Q: What surface of the target does the binder cover?

A: A largely helical face of a Caulobacter type II toxin-antitoxin system toxin from the RelE/ParE family, along with a strand near its N-terminus. The binder is a nanobody. All structures and outcomes here come from computation, and none has been checked by experiment.

Q: The target sequence is: MPPAAVAPQARRELLAASTWISGDSPRAALRLMETFLAAADALGRNPHLGQEQPDIVRPPYRLLRLRGFPYVLAYDPSRNPPVIARVLHGARDLAEALKSL

The starting nanobody is: QVQLQESGGGLVQPGGSLRLSCAASGSSSSIAFAGWYRQAPGKQREPVAISVTVGNTYYAEPVKGRFTISRDNAQNKVYLQMNSLKPEDTAVYYCWLLREDDERFSWGQGTQVTVSS

The predicted pose of the binder on its target:
């Protein structure tokens, strides 16, 4: 199963996240990227791994928290492969940030 | 899915150097992210180096100071310069990349690096 694809905005957000983390820990930035790649692979195998949260993002989007990091992926499981649309810090107002989806 | 072609692996003595190269064909798009990971027999894969921009790179602790990732966006190539090689660096090395105009990852087939006297 191919890994989940990464939309252009999610790619830019991942760059911003890795850059921000690297100011505290370059090793943590490496681990973020590895964790993200592992998540993309897992979503390719199991598109419903994340959770529906209709109060935060409209269907069919689901949310998946990156293990060990304060980042949440918003992705579309109905695409083949699934598409990661956003990479957002979980402390943000996610409902507001995800309105445009 | 675009396949990446790794080259530059081989057998080398401890203390030696190798330069791995990874090329993608068929696209004019710039590289957004690129990286290398490695996997030794019977072990989990581990990250080696990641380039998030031309000037912004991160390294796993065991290779820091010895390995350098670089890229040539004009030629769609990614490199891993490996110096002061040790037996524990023995593994299959894989490149991956994400281009700016492609939502899908590209993965390499791997190149064997063996560090042995």
């Amino acid at each position: 199963m191919p890994p989940a694809a990464v939309a252009p905005q999610a790619r830019r957000e991942l760059l911003a996240a890795s850059t921000w983390i690297s100011g505290d820990s370059p090793r943590a930035a490496l681990r973020l990227m590895e964790t993200f790649l592992a998540a993309a692979d897992a979503l390719g195998r199991n598109p419903h791994l994340g959770q529906e949260q209709p109060d935060i993002v409209r269907p069919p989007y689901r949310l998946l928290r990156l293990r060990g990091f304060p980042y949440v992926l918003a992705y579309d499981p109905s695409r083949n492969p699934p598409v990661i649309a956003r990479v957002l810090h979980g402390a943000r107002d996610l409902a507001e940030a995800l309105k445009s989806l | 899915q675009v396949q990446l072609q790794e080259s530059g692996g081989g057998l080398v003595q401890p203390g030696g150097s190798l330069r791995l190269s990874c090329a993608a064909s068929g696209s004019s798009s710039s590289i957004a992210f690129a990286g290398w990971y490695r996997q030794a027999p019977g072990k989990q894969r581990e990250p080696v180096a990641i380039s998030v921009t031309v000037g912004n790179t991160y390294y796993a602790e065991p290779v820091k100071g010895r390995f350098t990732i670089s890229r040539d966006n004009a030629q769609n190539k990614v490199y891993l310069q490996m110096n002061s090689l040790k037996p524990e660096d023995t593994a299959v090395y894989y490149c991956w990349l994400l281009r700016e105009d492609d939502e899908r990852f590209s993965w390499g087939q791997g190149t064997q690096v063996t560090v042995s006297s």

How are positions numbered and designs compared?

A: Numbering runs sequentially along each chain, with no antibody scheme. Each design makes a substitution in the reference, the best nanobody so far, and is compared with it.

Q: What happens with Phe105 to Tyr, in CDR3?

A: Phe105 lies against the target's Val6, Phe36 and Leu37. The substitution is predicted to destabilize the complex severely. No reliable binding arrangement emerges, so the new contacts are unknown, but a hydroxyl may be costly to bury among these nonpolar residues.

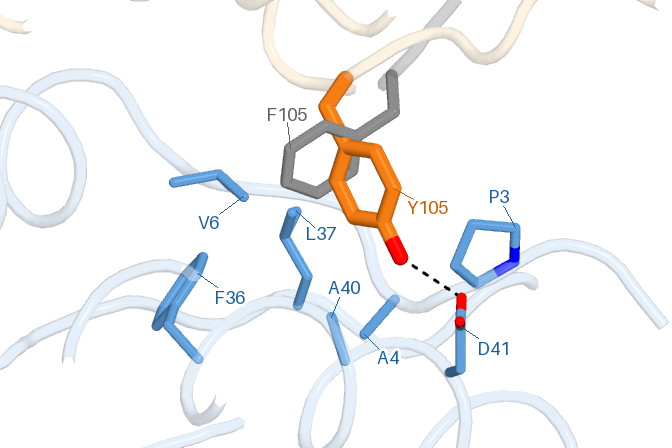
Phe105 to Tyr near target Val6, Phe36 and Leu37, with the old side chain gray, the new one orange and target residues blue. In every panel, a dashed line is a polar contact in that particular model; the discussion ignores those that don't recur across predictions.

Q: And Phe105 to Pro?

A: This replaces the same ring on the target's Val6, Phe36 and Leu37. Predicted affinity falls sharply, and the binder's placement is again uncertain. Proline probably reaches too little of the patch, and it may also distort the backbone.

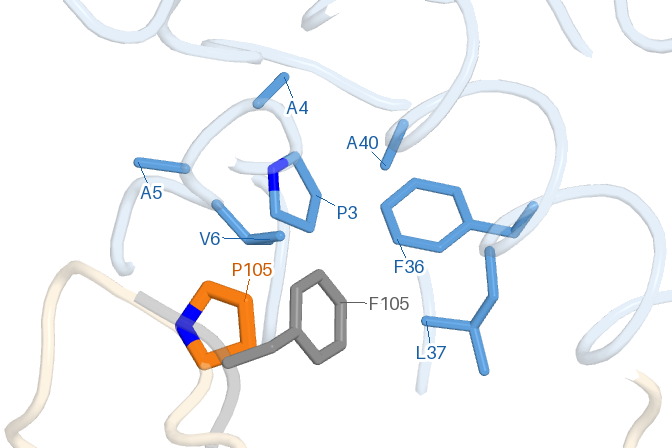
Phe105 to Pro beside target Val6, Phe36 and Leu37.

Q: What about Leu98 to Met, also in CDR3?

A: Leu98 rests against the target's Val6 and Arg11. The design is a predicted loss. Methionine touches the same residues, while binder Tyr58 loses its hydrogen bond to the backbone of target Ser18. A flexible, unbranched chain may fit less snugly than leucine.

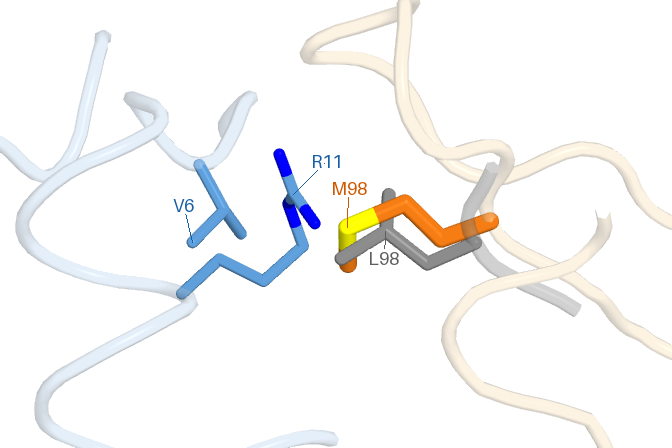
Leu98 to Met with target Val6 and Arg11.

Q: How does Glu103 to Thr fare?

A: This CDR3 glutamate makes a backbone-to-backbone hydrogen bond with target Val6 and touches Val6, Ala7 and Pro8. The substitution is expected to hurt. Threonine keeps the bond but no longer reaches Ala7 or Pro8, suggesting that side-chain length matters. Binder Tyr58 also loses its bond to target Ser18.

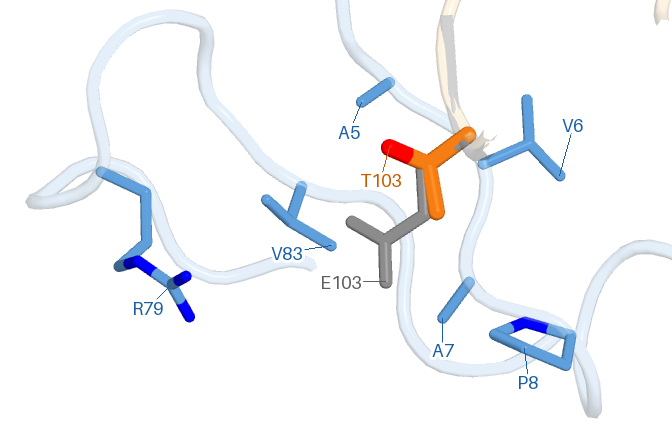
Glu103 to Thr near target Val6, Ala7, Pro8 and Arg79.

Q: What does Tyr58 to Ile do in CDR2?

A: Besides bonding to the backbone of target Ser18, Tyr58 covers Ser22, Pro26, Ala29 and Leu30. The result is a large predicted loss. Isoleucine retains only Pro26 and Leu30, probably because it lacks the ring's reach, and it has no hydroxyl for the bond.

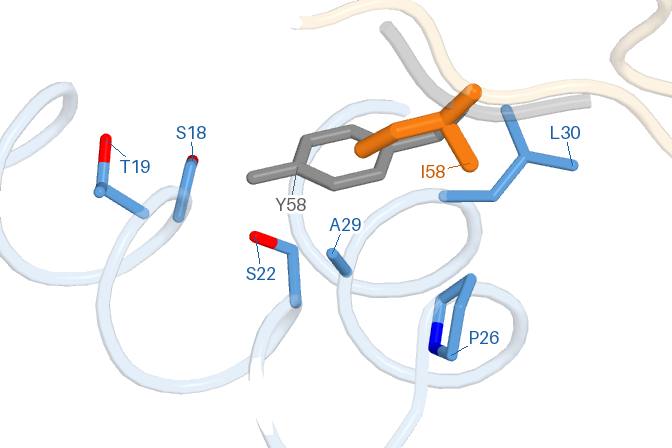
Tyr58 to Ile among target Ser18, Ser22, Pro26, Ala29 and Leu30.

Q: And Arg99 to Leu, in CDR3?

A: Arg99 only grazes the target's Arg11. Predicted affinity is essentially unchanged, so the starting nanobody remains the reference. Leucine makes no lasting contact with the target, and this position seems to contribute little in the present loop.

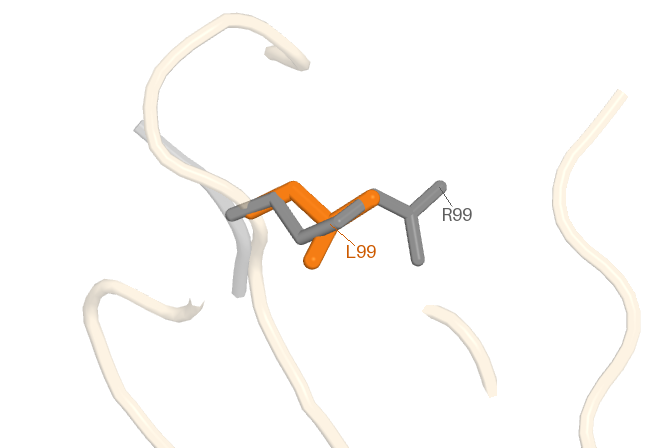
Arg99 to Leu, with no target residue near enough to be drawn.

Q: What comes of Phe105 to Arg?

A: The ring being replaced sits on the target's Val6, Phe36 and Leu37. The substitution is expected to hurt badly. The binder finds no dependable position, plausibly because a charged group is poorly suited to this hydrophobic patch.

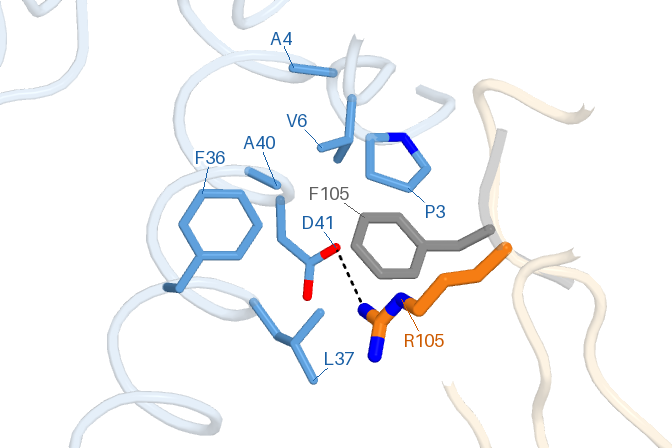
Phe105 to Arg near target Val6, Phe36, Leu37 and Asp41.

Q: How about Leu98 to Gly?

A: This removes the side chain that meets target Val6 and Arg11. Predicted affinity drops steeply, and the modelled arrangement is too uncertain to read contacts from. Glycine probably leaves a cavity and loosens CDR3.

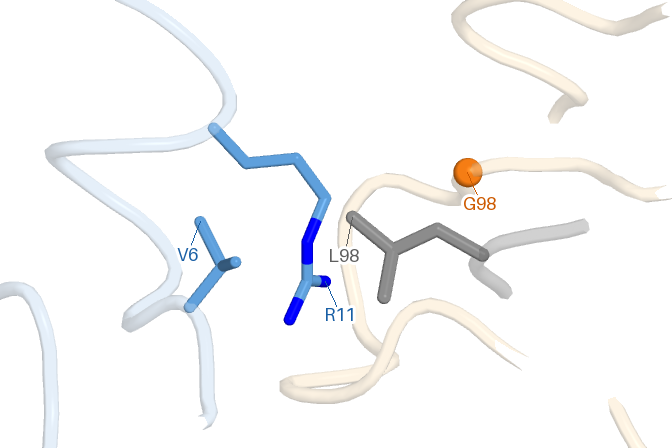
Leu98 to Gly beside target Val6 and Arg11.

Q: What happens with Glu100 to Trp, in CDR3?

A: Glu100 engages the target through a hydrogen bond from its backbone to Arg11. The substitution is predicted to stabilize the complex, and this design becomes the reference. Tryptophan keeps that bond and lies against target Arg11, Arg12 and Leu15, while the backbone of binder Arg99 now bonds to Arg11 too. A broad aromatic ring suits both leucine and the long arginine side chains. That apparently outweighs some lost contacts, including the bond from binder Tyr58 to target Ser18.

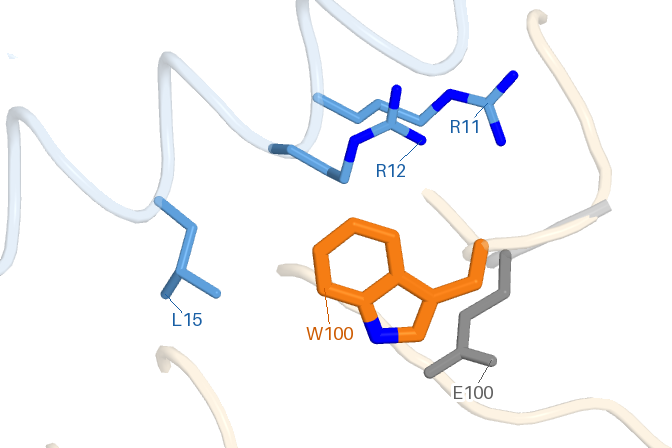
Glu100 to Trp with target Arg11, Arg12 and Leu15.

Q: With Trp100 in place, what does Val52 to Thr do?

A: Val52, in CDR2, touches the target's Leu15. Predicted affinity rises, and Thr52 is carried forward. Threonine keeps that contact, and binder Val54 joins it on Leu15. Binder Tyr58 trades a hydrogen bond with target Ser22 for the one with Ser18, and binder Phe105 reaches target Ala40. A similarly shaped but more polar residue may let CDR2 settle better, though no hydrogen bond from threonine to the target appears.

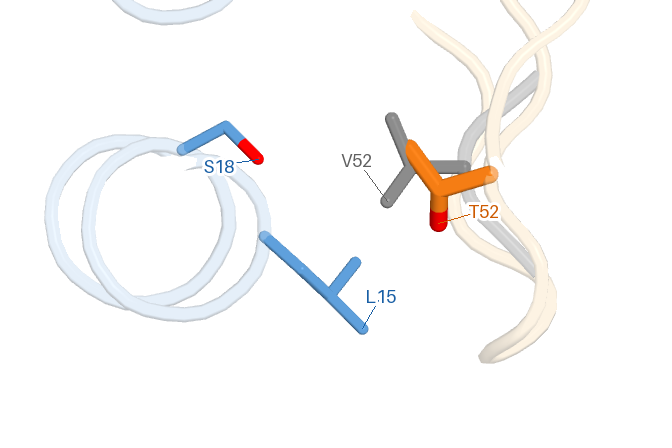
Val52 to Thr near target Leu15 and Ser18.

Q: And Asn56 to Ser, in the same loop?

A: Asn56 only brushes the target's Thr19 and Ser22. The design is a predicted loss. Serine has no consistent target contact, binder Thr53 leaves target Leu15, and binder Tyr58 loses its bond to target Ser18. Asparagine may therefore help to hold CDR2 in shape.

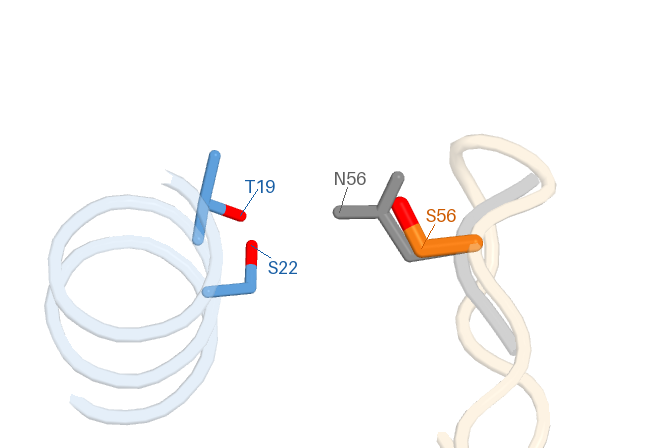
Asn56 to Ser beside target Thr19 and Ser22.

Q: What about Phe105 to Ile?

A: In the current reference, Phe105 contacts the target's Pro3, Val6, Phe36, Leu37 and Ala40. The substitution is expected to help, giving a new reference with Trp100, Thr52 and Ile105. Isoleucine touches only Val6 and Leu37, and the binder's framework Tyr37 now meets target Leu37. Elsewhere, a salt bridge from binder Arg45 to target Glu34 is lost, as is the contact of binder Trp107 with target Pro3.

The contacts alone do not explain the gain. Isoleucine may seat more comfortably while staying nonpolar, unlike tyrosine or arginine, and leaving the backbone freer than proline does. Those residues were tried in the starting nanobody, however, so the comparison is indirect.

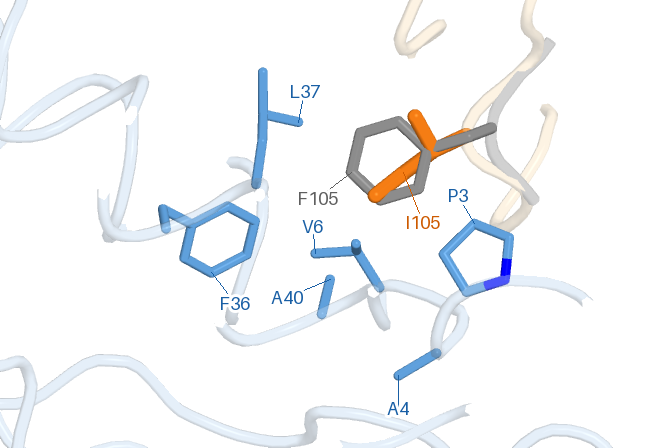
Phe105 to Ile near target Val6, Phe36, Leu37 and Ala40.

Q: How does Tyr59 to Leu turn out?

A: Tyr59, in CDR2, has only a marginal contact with target Leu30. The predicted effect is about neutral, and the reference keeps tyrosine. Leucine skims the same residue, so the ring seems to add little at this edge of the interface.

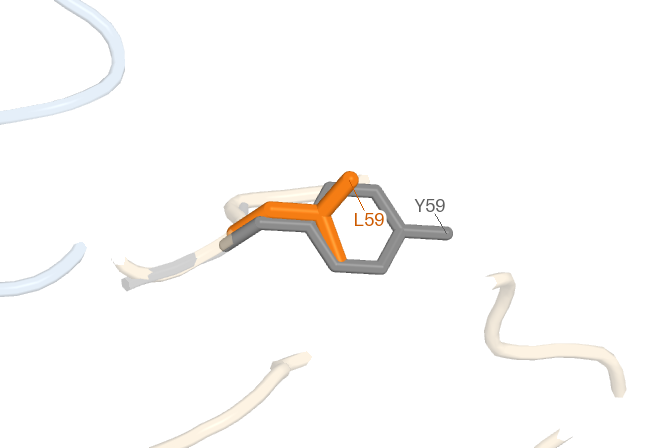
Tyr59 to Leu, with no target residue within drawing range.

Q: What does Arg99 to Leu do in this reference?

A: The backbone of Arg99 now hydrogen-bonds to target Arg11. Here predicted affinity falls. Leucine keeps the bond, but its neighbors rearrange: binder Asp102 gains a backbone bond to target Arg11, and binder Glu103 shifts its packing from target Ala5 to Val6. The cause is unclear. Since the same substitution is neutral in the starting nanobody, arginine may support the loop shape that accompanies the retained changes.

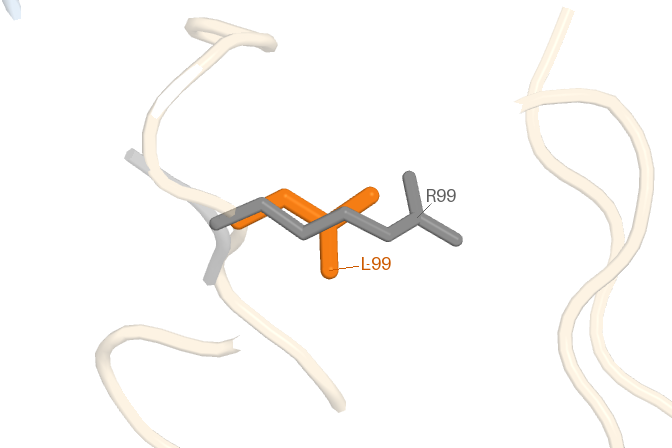
Arg99 to Leu, with no target residue close enough to appear.

Q: And Tyr58 to Val?

A: Tyr58 bonds to the backbone of target Ser18 and spans Ser22, Pro26, Ala29 and Leu30. The substitution is predicted to destabilize the complex. Like isoleucine, valine reaches only Pro26 and Leu30, and binder Thr53 also slips off target Leu15. Short branched side chains seem unable to replace the ring and its hydroxyl.

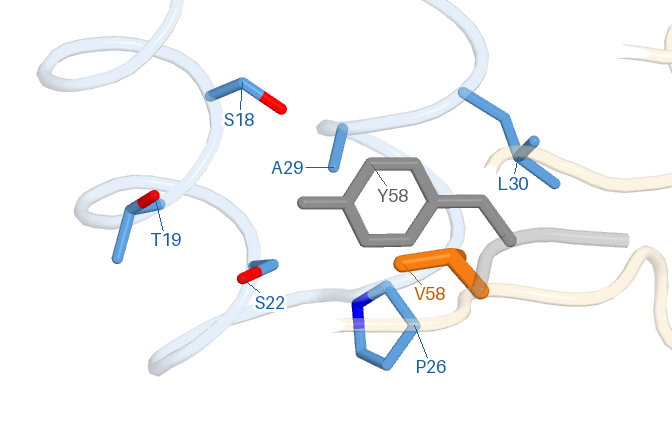
Tyr58 to Val among target Ser18, Ser22, Pro26, Ala29 and Leu30.

Q: What about Phe33 to Leu, in CDR1?

A: Phe33 nestles against the target's Leu14, Leu15 and Met33. The predicted loss is large. Leucine keeps Leu14 and Met33 but misses Leu15, which binder Thr53 and Val54 also leave, and binder Tyr58 switches its bond from target Ser18 to Ser22. The ring probably fills this hydrophobic site in a way that also positions CDR2.

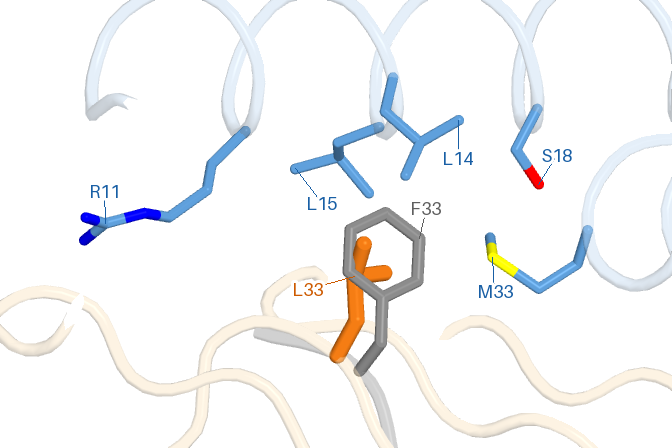
Phe33 to Leu with target Leu14, Leu15 and Met33.

Q: What happens with Leu98 to Phe?

A: Leu98 still sits against target Val6 and Arg11. The substitution is predicted to destabilize the complex strongly. The binder shifts on the target, and phenylalanine lands on Met33 and Leu37 instead. Binder Phe33 loses target Leu14, and binder Pro47 loses target Leu30. The ring is probably too bulky. With the methionine and glycine results, this suggests a space closely matched to leucine.

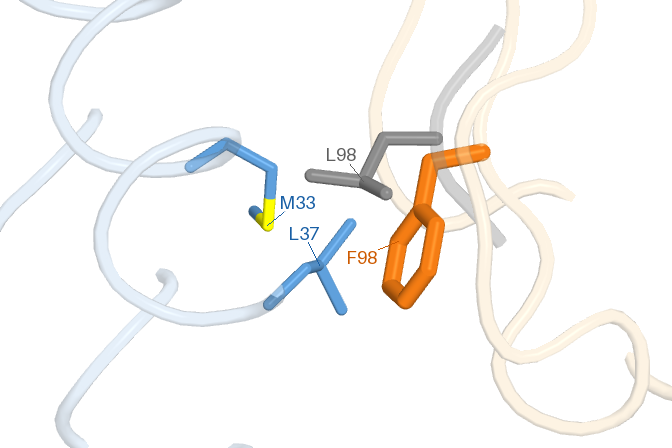
Leu98 to Phe near target Met33 and Leu37, with the old binder superimposed on the new pose.

Q: Which design is best overall?

A: The one combining Val52 to Thr, Glu100 to Trp and Phe105 to Ile. It shows a large predicted gain over the start, and its interface is modelled with confidence.

Its sequence is: QVQLQESGGGLVQPGGSLRLSCAASGSSSSIAFAGWYRQAPGKQREPVAISTTVGNTYYAEPVKGRFTISRDNAQNKVYLQMNSLKPEDTAVYYCWLLRWDDERISWGQGTQVTVSS

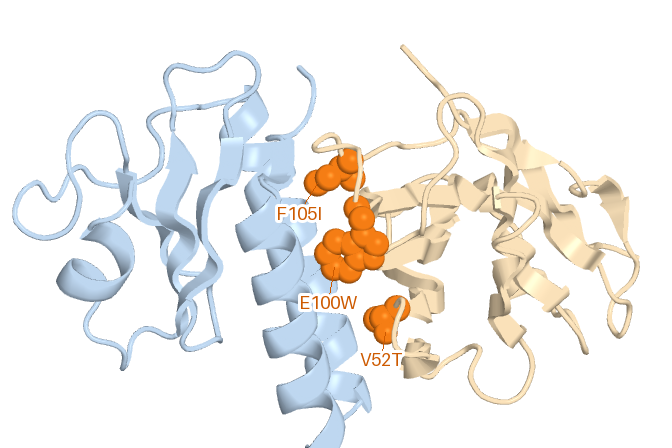
The whole final complex, with the target pale blue, the binder pale orange and the side chains that differ from the start as orange spheres.

Q: What does this target want from a binder?

A: The predictions favor closely fitted nonpolar side chains across its helical face. These are binder Phe33 on target Leu14, Leu15 and Met33, binder Leu98 on target Val6 and Arg11, and binder Ile105 on target Val6 and Leu37. At position 100 they favor a broad tryptophan ring over target Arg11, Arg12 and Leu15. At position 58 they favor tyrosine, which covers target Pro26, Ala29 and Leu30 and reaches the backbone of Ser18.

Polar residues have a place around that core. The predictions prefer the binder's small Thr52 beside target Leu15, and they support keeping Asn56 and Arg99, possibly for loop shape. They also favor binder Glu103, which in the final design pairs its backbone with target Val6 and forms a salt bridge with target Arg79. Binder Glu61 makes a salt bridge with target Arg27, though no substitution tests its worth.

The predictions argue against tyrosine, arginine or proline at binder position 105, against a smaller, bulkier or more flexible residue at 98, and against trading the rings at 33 and 58 for smaller aliphatic side chains.